An exposed phenylalanine stands on a helix of the target, an OmpR/PhoB-type domain-containing protein from Enterococcus. It shares that helix with a tyrosine and several positively charged side chains, and a minibinder of 94 residues is modelled against this surface.

Target sequence: MYALGILSDKQTIQKNEQERLFTDFDIQIYDLENVDLTTLQGIVLHKNEHIQIEKLFQWLIKFRENPIKPIWILTDEPLGKEKVIYLKLGVIGFLLESDSFDEIAWTIKNGLSCMTIGQNHSFCLEPSSLAVQIANKKITLTRLEYSLLDYLYASENKVRTYEEIAKYLWSKEKLVPKYRVANLVFHIRQKIKMVHPKYVDMIKTVHSKGYSLNLSEQTNK

Starting binder sequence: MPPKTREELLQIAYLEHLIERVRDGHQDNPQFLQLLDQFIANSQVDGEFDDDDIDDFYQFLFKAPEELGQGLLQNEEIFEITDEEFQAYLDSLQ

A model of the two together, with the target as the first chain:
């Protein structure tokens, strides 16, 4: 369920109905002034006569200092040339109060889905094509290579021992040499190096133990 | 001298075969062979590998300068050490 923060003036009896309607779209709404901002995945700023423009800009500036989140401006009238100012401040779209709720909700839902995928877009496994997408480039894998990445991804940031990996990949074999795992990791790293040298360290070797997949360090460097 | 398990000896036997295959594949590249010899000298203790050196060797191959090691990376096939090759290695230790 997506968490959406909304900045609005105190609102009508319809607030519970809006919450229920957004829930049908897998969206939970929160009052932007009374929520932990780190829990939000998107933001709607309601621009009307009751909310001063300075407050709107204060929120926009505040979010530029934080992780990127989708931001919409909701207005009662179409915006003119001032749209460019909002776009420069990181707003991704504009919503009209006169539009149907379904149009507003689908616009928000699609933006939340796209930006959540974008936050995870540095690494995406594609089982139908046996591939991994890293930073918008696709790397084709063998079945064993795909299975190893999938296994490490399911346990991201945890070390998997040589024995655990071997048992997962070759479950019907009683004795699987450590070097089979090492070979497989080497070839995955080579495929990543050829496409994205920056991401080669996402598979970590833990000496004498095994391997782990660490994606968060890649996004911070 | 602590005794090595059969599994540890298998890793070492494989590593030695892999190093020789890599050496044979780079006979015309003396700069790479010099780096390979440095890896061997830096990795062995009393002239012996341990079972964890396989990861270090793959890191050496991975980090070798591209102009020196690119052919290996593109053309190296995964191989298995045969039971006969492993038995020959074990016999050599006696």
């Amino acid at each position: 369920m997506y968490a959406l923060g909304i900045l609005s003036d105190k609102q009508t009896i319809q607030k519970n109905e809006q919450e229920r309607l957004f829930t049908d779209f897998d969206i939970q709404i929160y009052d932007l002034e009374n929520v932990d901002l780190t829990t939000l995945q998107g933001i709607v700023l309601h621009k009307n006569e009751h909310i001063q423009i300075e407050k709107l800009f204060q929120w926009l500036i505040k979010f530029r200092e934080n992780p990127i989140k989708p931001i919409w401006i909701l207005t009662d009238e179409p915006l003119g040339k001032e749209k460019v100012i909002y776009l420069k401040l990181g707003v991704i779209g504009f919503l009209l109060e006169s539009d149907s709720f379904d149009e507003i909700a689908w616009t928000i839902k699609n933006g939340l889905s796209c930006m959540t995928i974008g936050q995870n877009h540095s690494f995406c496994l594609e089982p139908s094509s046996l591939a991994v997408q890293i930073a918008n480039k696709k790397i084709t894998l063998t079945r064993l290579e795909y299975s190893l990445l999938d296994y490490l991804y399911a346990s991201e940031n945890k070390v998997r021992t040589y024995e655990e990996i071997a048992k997962y990949l070759w479950s019907k074999e009683k004795l699987v040499p450590k070097y089979r795992v090492a070979n497989l990791v080497f070839h995955i790293r080579q495929k990543i190096k050829m496409v994205h040298p920056k991401y080669v360290d996402m598979i970590k070797t833990v000496h004498s133990k095994g391997y782990s997949l660490n994606l968060s360090e890649q996004t911070n460097k | 001298m602590p005794p090595k398990t059969r599994e540890e000896l298998l890793q070492i036997a494989y590593l030695e075969h892999l190093i020789e295959r890599v050496r044979d594949g780079h006979q015309d590249n003396p700069q790479f062979l010099q780096l390979l010899d440095q890896f061997i000298a830096n990795s062995q203790v009393d002239g012996e590998f341990d079972d964890d050196d396989i990861d270090d060797f793959y890191q050496f191959l991975f980090k070798a300068p591209e102009e020196l090691g690119q052919g290996l990376l593109q053309n190296e096939e995964i191989f298995e050490i045969t039971d006969e090759e492993f038995q020959a290695y074990l016999d050599s230790l006696q």

All structures here are computed, and whether a mutation strengthens binding, weakens it or leaves it alone is likewise calculated rather than measured. Each mutant is built on, and compared with, the best design so far, called the reference. The starting design is the first reference. Its helix 3 lies across the target helix bearing the phenylalanine, F186, while its helix 1 meets the tyrosine, Y179. All mutations are in the binder, and all residues numbered above 160 belong to the target.

F79Y, in a binder loop, is predicted to leave binding about the same. The phenylalanine only grazes target Y179 and N183, and the tyrosine does likewise, so the added hydroxyl finds no partner on the target. Neighbouring binder E80 stops resting against Y179 at no evident cost. The reference is unchanged.

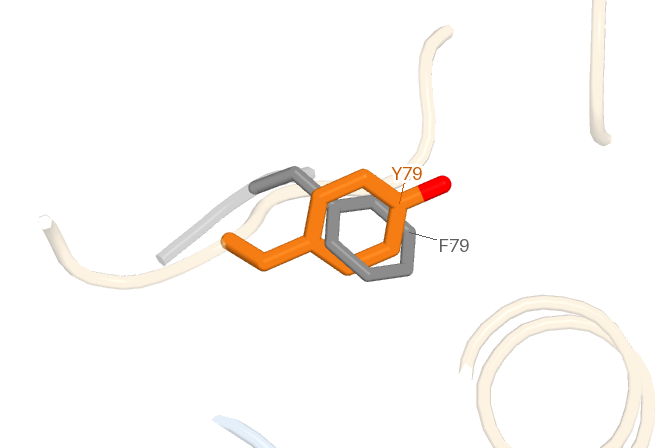
F79Y is shown with the old side chain in gray and the new one in orange; target residues, blue in close-ups, are too distant to appear here. Dashes in these pictures mark polar contacts in a single prediction; the text goes by what most predictions agree on, which may be fewer bonds.

Y14I in helix 1 and Y58I in helix 3 are together predicted to diminish binding greatly. In the reference, Y14 lies against target Y179, Y58 covers A182, N183 and F186, and both form hydrogen bonds to N183. Isoleucine is shorter and has no polar group, so it probably replaces neither the broad ring nor its hydrogen bond. The mutant cannot be placed reliably on the target, and the loss cannot be divided between the mutations. Both are discarded.

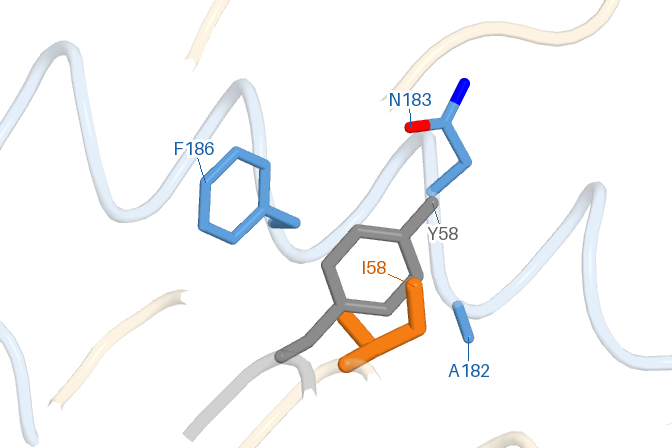
Y58I is shown with target A182, N183 and F186.

With Q59Y, in helix 3, predicted binding is essentially unchanged. The glutamine just brushes target R189 and T205, and the tyrosine makes no lasting contact at all, although binder F62 gains one with F186. A larger side chain evidently does not guarantee a better interface. Q59 stays in the reference.

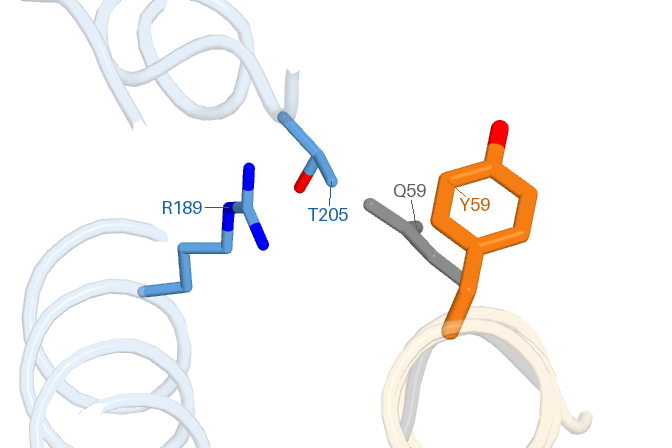
Q59Y is shown with target R189 and T205.

A steep fall in predicted binding follows Y14R combined with D55L. D55, in helix 3, forms hydrogen bonds to target Y162 and Y211 and touches T205. Leucine cannot make those bonds, while arginine at position 14 replaces the ring beside Y179 with a positive charge near an already basic surface. Either could be responsible, and the mutant yields no dependable model of the complex that might tell them apart. Neither is kept.

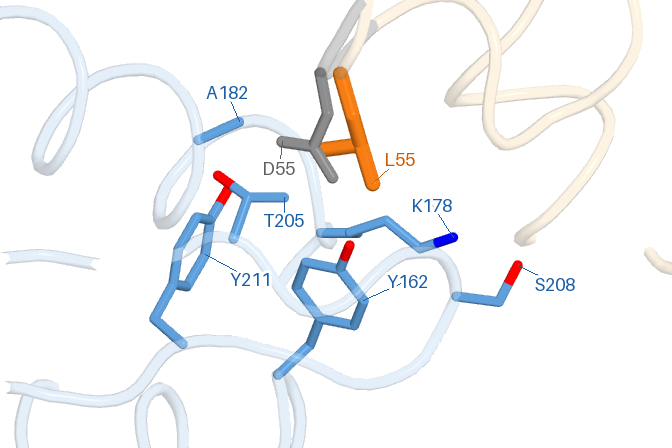
D55L, overlaid on the reference pose, is shown with target Y162, K178, A182, T205, S208 and Y211.

L61F, further along helix 3, is predicted to diminish binding. The leucine sits against target F186, whereas the mutant has no well-defined bound position. Two aromatic rings can pair favorably, but only with enough room and a suitable angle, and this space may fit the smaller leucine better. L61 is retained.

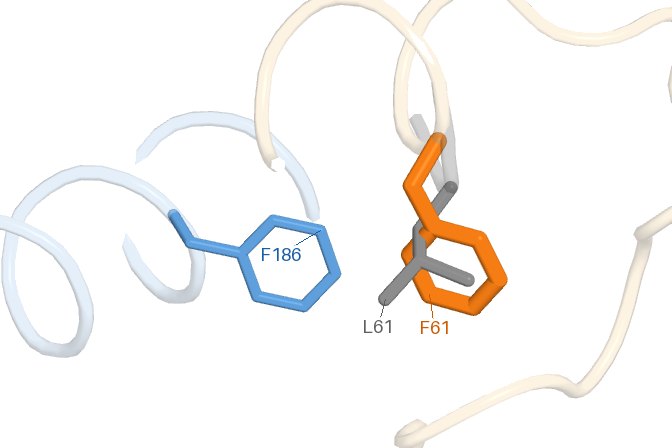
L61F is shown with target F186.

Q11D in helix 1, together with D55Q, is predicted to boost binding greatly. Q11 touches target K178 and makes a hydrogen bond to the backbone of Y179. D11 bonds to the backbone of both residues and also contacts P177. These residues lie at the start of a target helix, where exposed backbone NH groups are natural partners for a carboxylate.

At position 55, glutamine keeps the hydrogen bond to target Y162 and trades the one to Y211 for bonds to the backbone of S208 and G210. Packing around target Y179 also shifts, with binder I54 and I78 gaining contact as E80 and I81 lose it. This mutant alone cannot show which mutation matters more, and both enter the new reference.

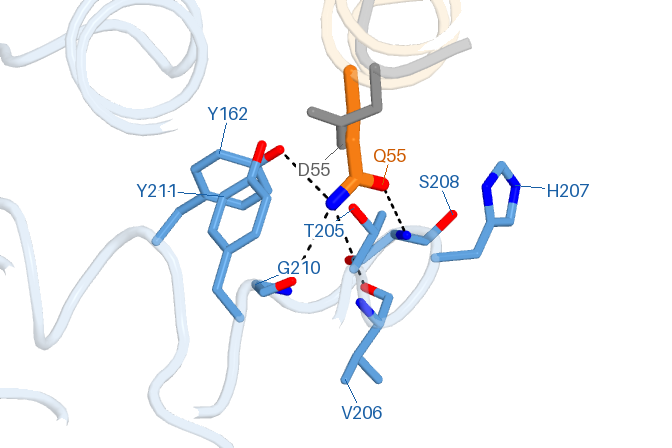
D55Q is shown among target residues including Y162, T205, S208, G210 and Y211.

Q59D is predicted to boost binding. Where the glutamine now only skims target T205, aspartate settles against it, makes a hydrogen bond to it and forms a salt bridge with R189. Since tyrosine made no difference here, the likely advantage is a negative charge within reach of the arginine. D59 is carried forward.

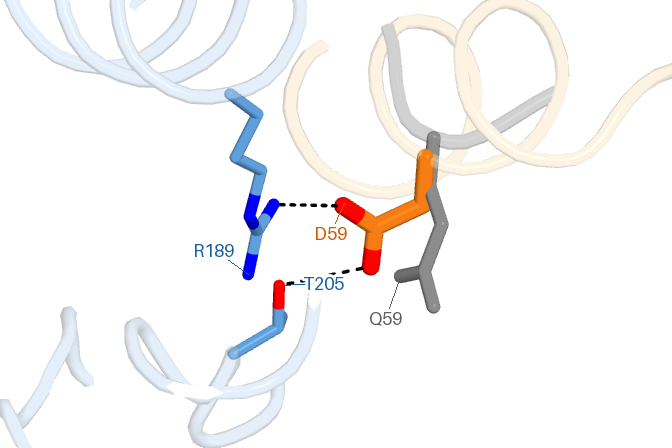
Q59D is shown with target R189 and T205.

Predicted binding rises with P65D, near the far end of helix 3. Proline has no persistent contact with the target, but aspartate forms a salt bridge with K193. That lysine loses its hydrogen bond to the backbone of binder F62, while the backbone of binder L73 gains one to Q190 and binder D51 draws against K178. The new charge pair is the simplest explanation, though removing proline may also let the chain adjust. This mutant becomes the reference.

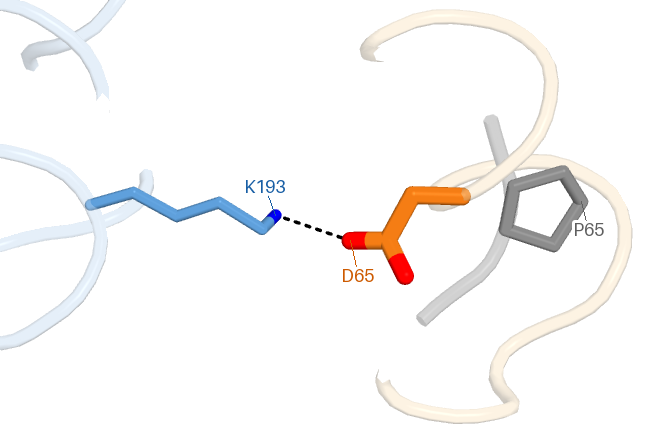
P65D is shown with target K193.

F79Y, made on this reference, is predicted to diminish binding sharply. F79 now rests against target F186, and with tyrosine in its place no convincing complex emerges. The same mutation was harmless in the starting design, where the ring hardly met the target. Presumably a more closely packed ring leaves little room for a hydroxyl, or shields it from water. Tolerance of a mutation can thus depend on the rest of the design. F79 stays.

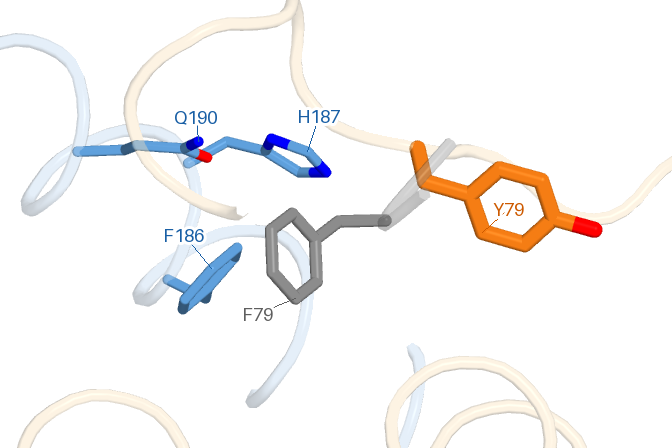
F79Y, overlaid on the reference pose, is shown with target F186, H187 and Q190.

Pairing E7L in helix 1 with F79Y also brings a large predicted loss. E7 lies along target L175 and P177, and leucine contacts L175 and V176 instead. Y79 gives up the contact with F186 and only brushes Y179. Elsewhere, binder E80 gains a salt bridge to R180, but binder L73 loses its bond to Q190 and F86 leaves Y179. F79Y is damaging enough alone that little can be concluded about E7L. Both are dropped.

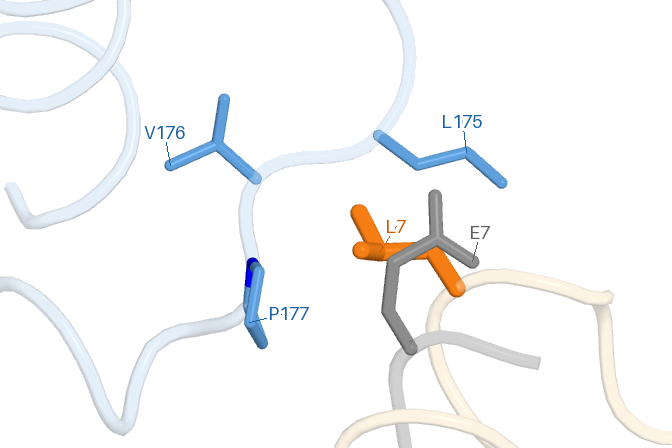
E7L is shown with target L175, V176 and P177.

The loop mutation E80N has no appreciable effect on predicted binding. Neither the glutamate in this reference nor the asparagine holds a stable contact with the target, which suggests that negative charge contributes little without a partner. The reference keeps E80.

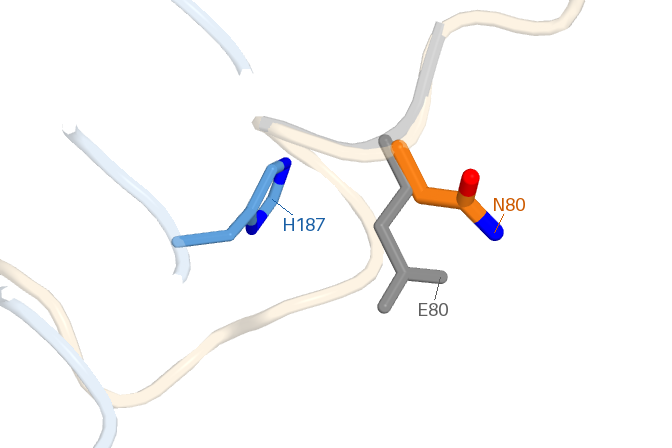
E80N is shown with target H187.

Y14F and Q55V together are predicted to boost binding. In this reference Y14 contacts target Y179 without its original hydrogen bond to N183, so phenylalanine preserves the packing and sheds an apparently dispensable hydroxyl. Valine at position 55 gives up the hydrogen bonds to Y162, S208 and G210 and nestles against Y162 and K178.

The contacts alone do not explain the gain. One possibility is that compact nonpolar packing is worth more here than polar groups, which must shed water before they can bond. Neither mutation is tested alone, and both pass into the new reference.

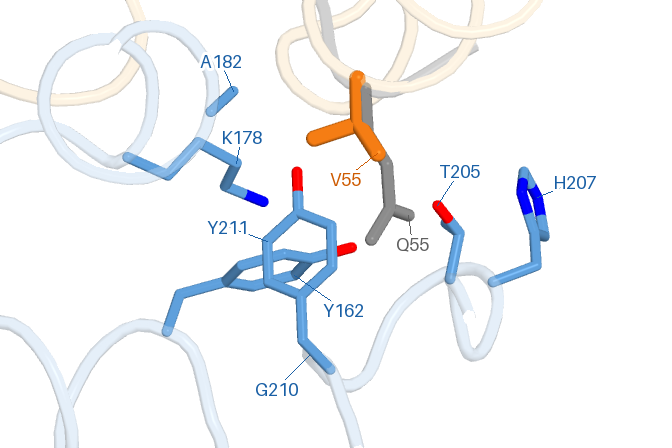
Q55V is shown among target residues including Y162, K178, A182, T205 and Y211.

I54K, in helix 3, is expected to diminish binding severely. Isoleucine presses against target Y179, and the lysine mutant finds no reliable placement. It probably both spoils a hydrophobic contact and brings a positive charge close to target K178 and R180. I54 is retained.

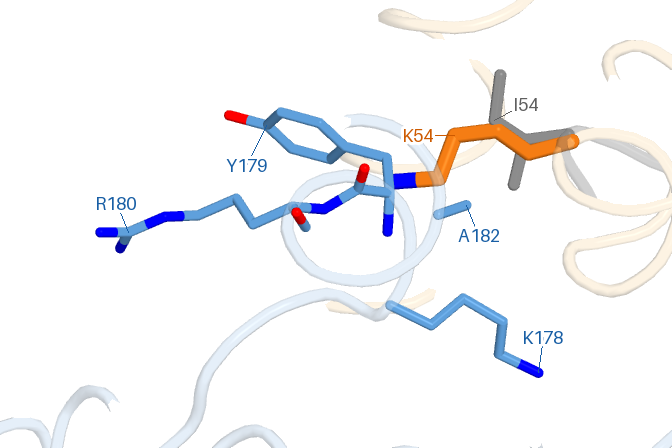
I54K, overlaid on the reference pose, is shown with target K178, Y179, R180 and A182.

Predicted binding falls when D51K in helix 3 is combined with the loop mutation L73S. The salt bridge from D51 to target K178 gives way to two neighbouring positive charges. L73 touches F186 and K193 and bonds through its backbone to Q190, and serine sustains none of these contacts. Repulsion and lost packing are both plausible causes, in unknown proportion. The reference stands.

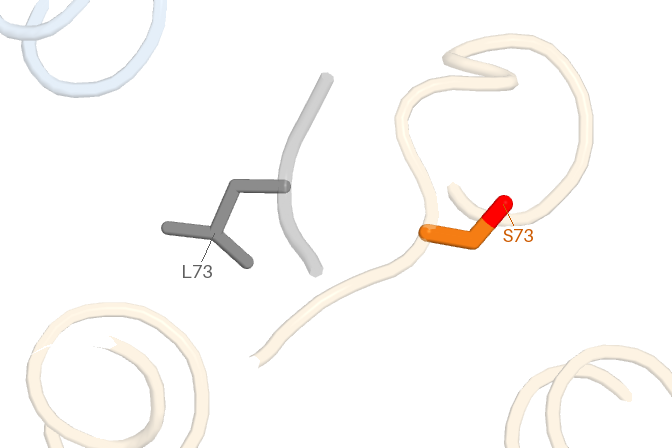
L73S is shown with the reference binder overlaid on the mutant's pose and no target residue near enough to draw.

D11Q, which restores the starting residue, is predicted to diminish binding greatly. Glutamine still contacts target P177 and K178 and bonds to the backbone of Y179, but the hydrogen bond to the K178 backbone disappears, and binder E7 slips off P177. This single mutation shows that D11 matters in its own right, probably because a short, charged side chain caps the target helix better than a longer, neutral one. D11 stays.

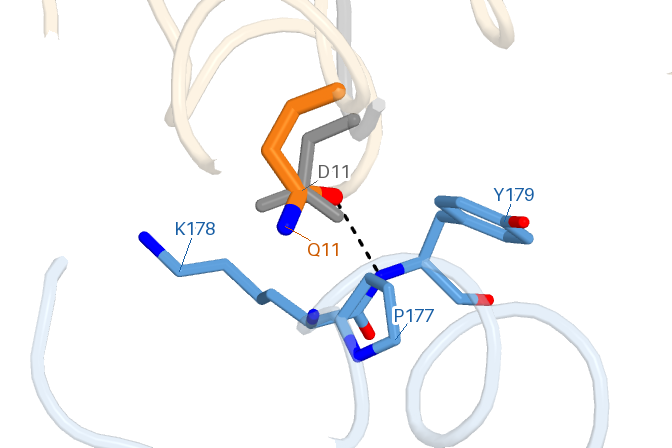
D11Q is shown with target P177, K178 and Y179.

F14D with F62V causes a large drop in predicted binding. F14 lies against target Y179, while F62, in helix 3, reaches across F186, R189, Q190, K193 and V200. Aspartate is a poor substitute for a nonpolar ring, and valine is probably too small to span the second patch. No trustworthy bound arrangement is found, and the two effects cannot be separated. Both mutations are rejected.

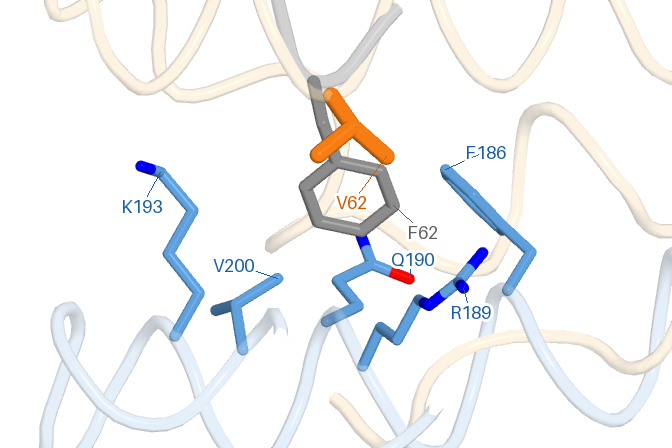
F62V, overlaid on the reference pose, is shown with target F186, R189, Q190, K193 and V200.

The best design of the series carries Q11D, Y14F, D55V, Q59D and P65D. Its interface is modelled with confidence, and it is predicted to bind far better than the starting design.

Final binder sequence: MPPKTREELLDIAFLEHLIERVRDGHQDNPQFLQLLDQFIANSQVDGEFDDDDIVDFYDFLFKADEELGQGLLQNEEIFEITDEEFQAYLDSLQ

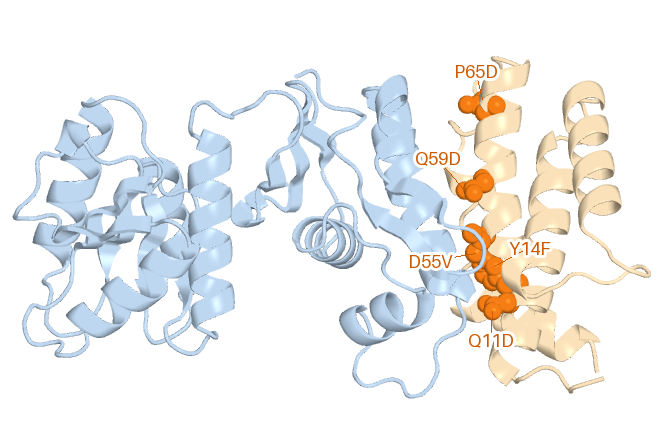
The whole final complex is shown with the target in pale blue, the binder in pale orange and the side chains that differ from the start as orange spheres.

Against this target, the predictions favor a hydrophobic centre bordered by well-placed acidic residues. Binder Y58, L61, F62, L73 and F79 gather around target F186, with Y58 also bonding to N183, while F14, I54 and F86 meet Y179. An aromatic ring at position 14 and a small nonpolar side chain at 55 are favored in combination. At the border, aspartate at 11 engages the backbone at the start of the target helix, D51 and D52 pair with K178, D59 with R189, and D65 with K193. Single mutations support the aspartates at 11, 59 and 65 most directly.

The predictions argue against lysine at 54, phenylalanine at 61 and tyrosine at 79 once that ring lies against F186. Paired mutations also caution, less specifically, against removing the rings at 14, 58 and 62, shrinking L73 or reversing the charge at 51. The favored binder keeps its nonpolar side chains closely fitted to the target's two aromatic rings and places carboxylates where a lysine, an arginine or an exposed backbone NH can meet them.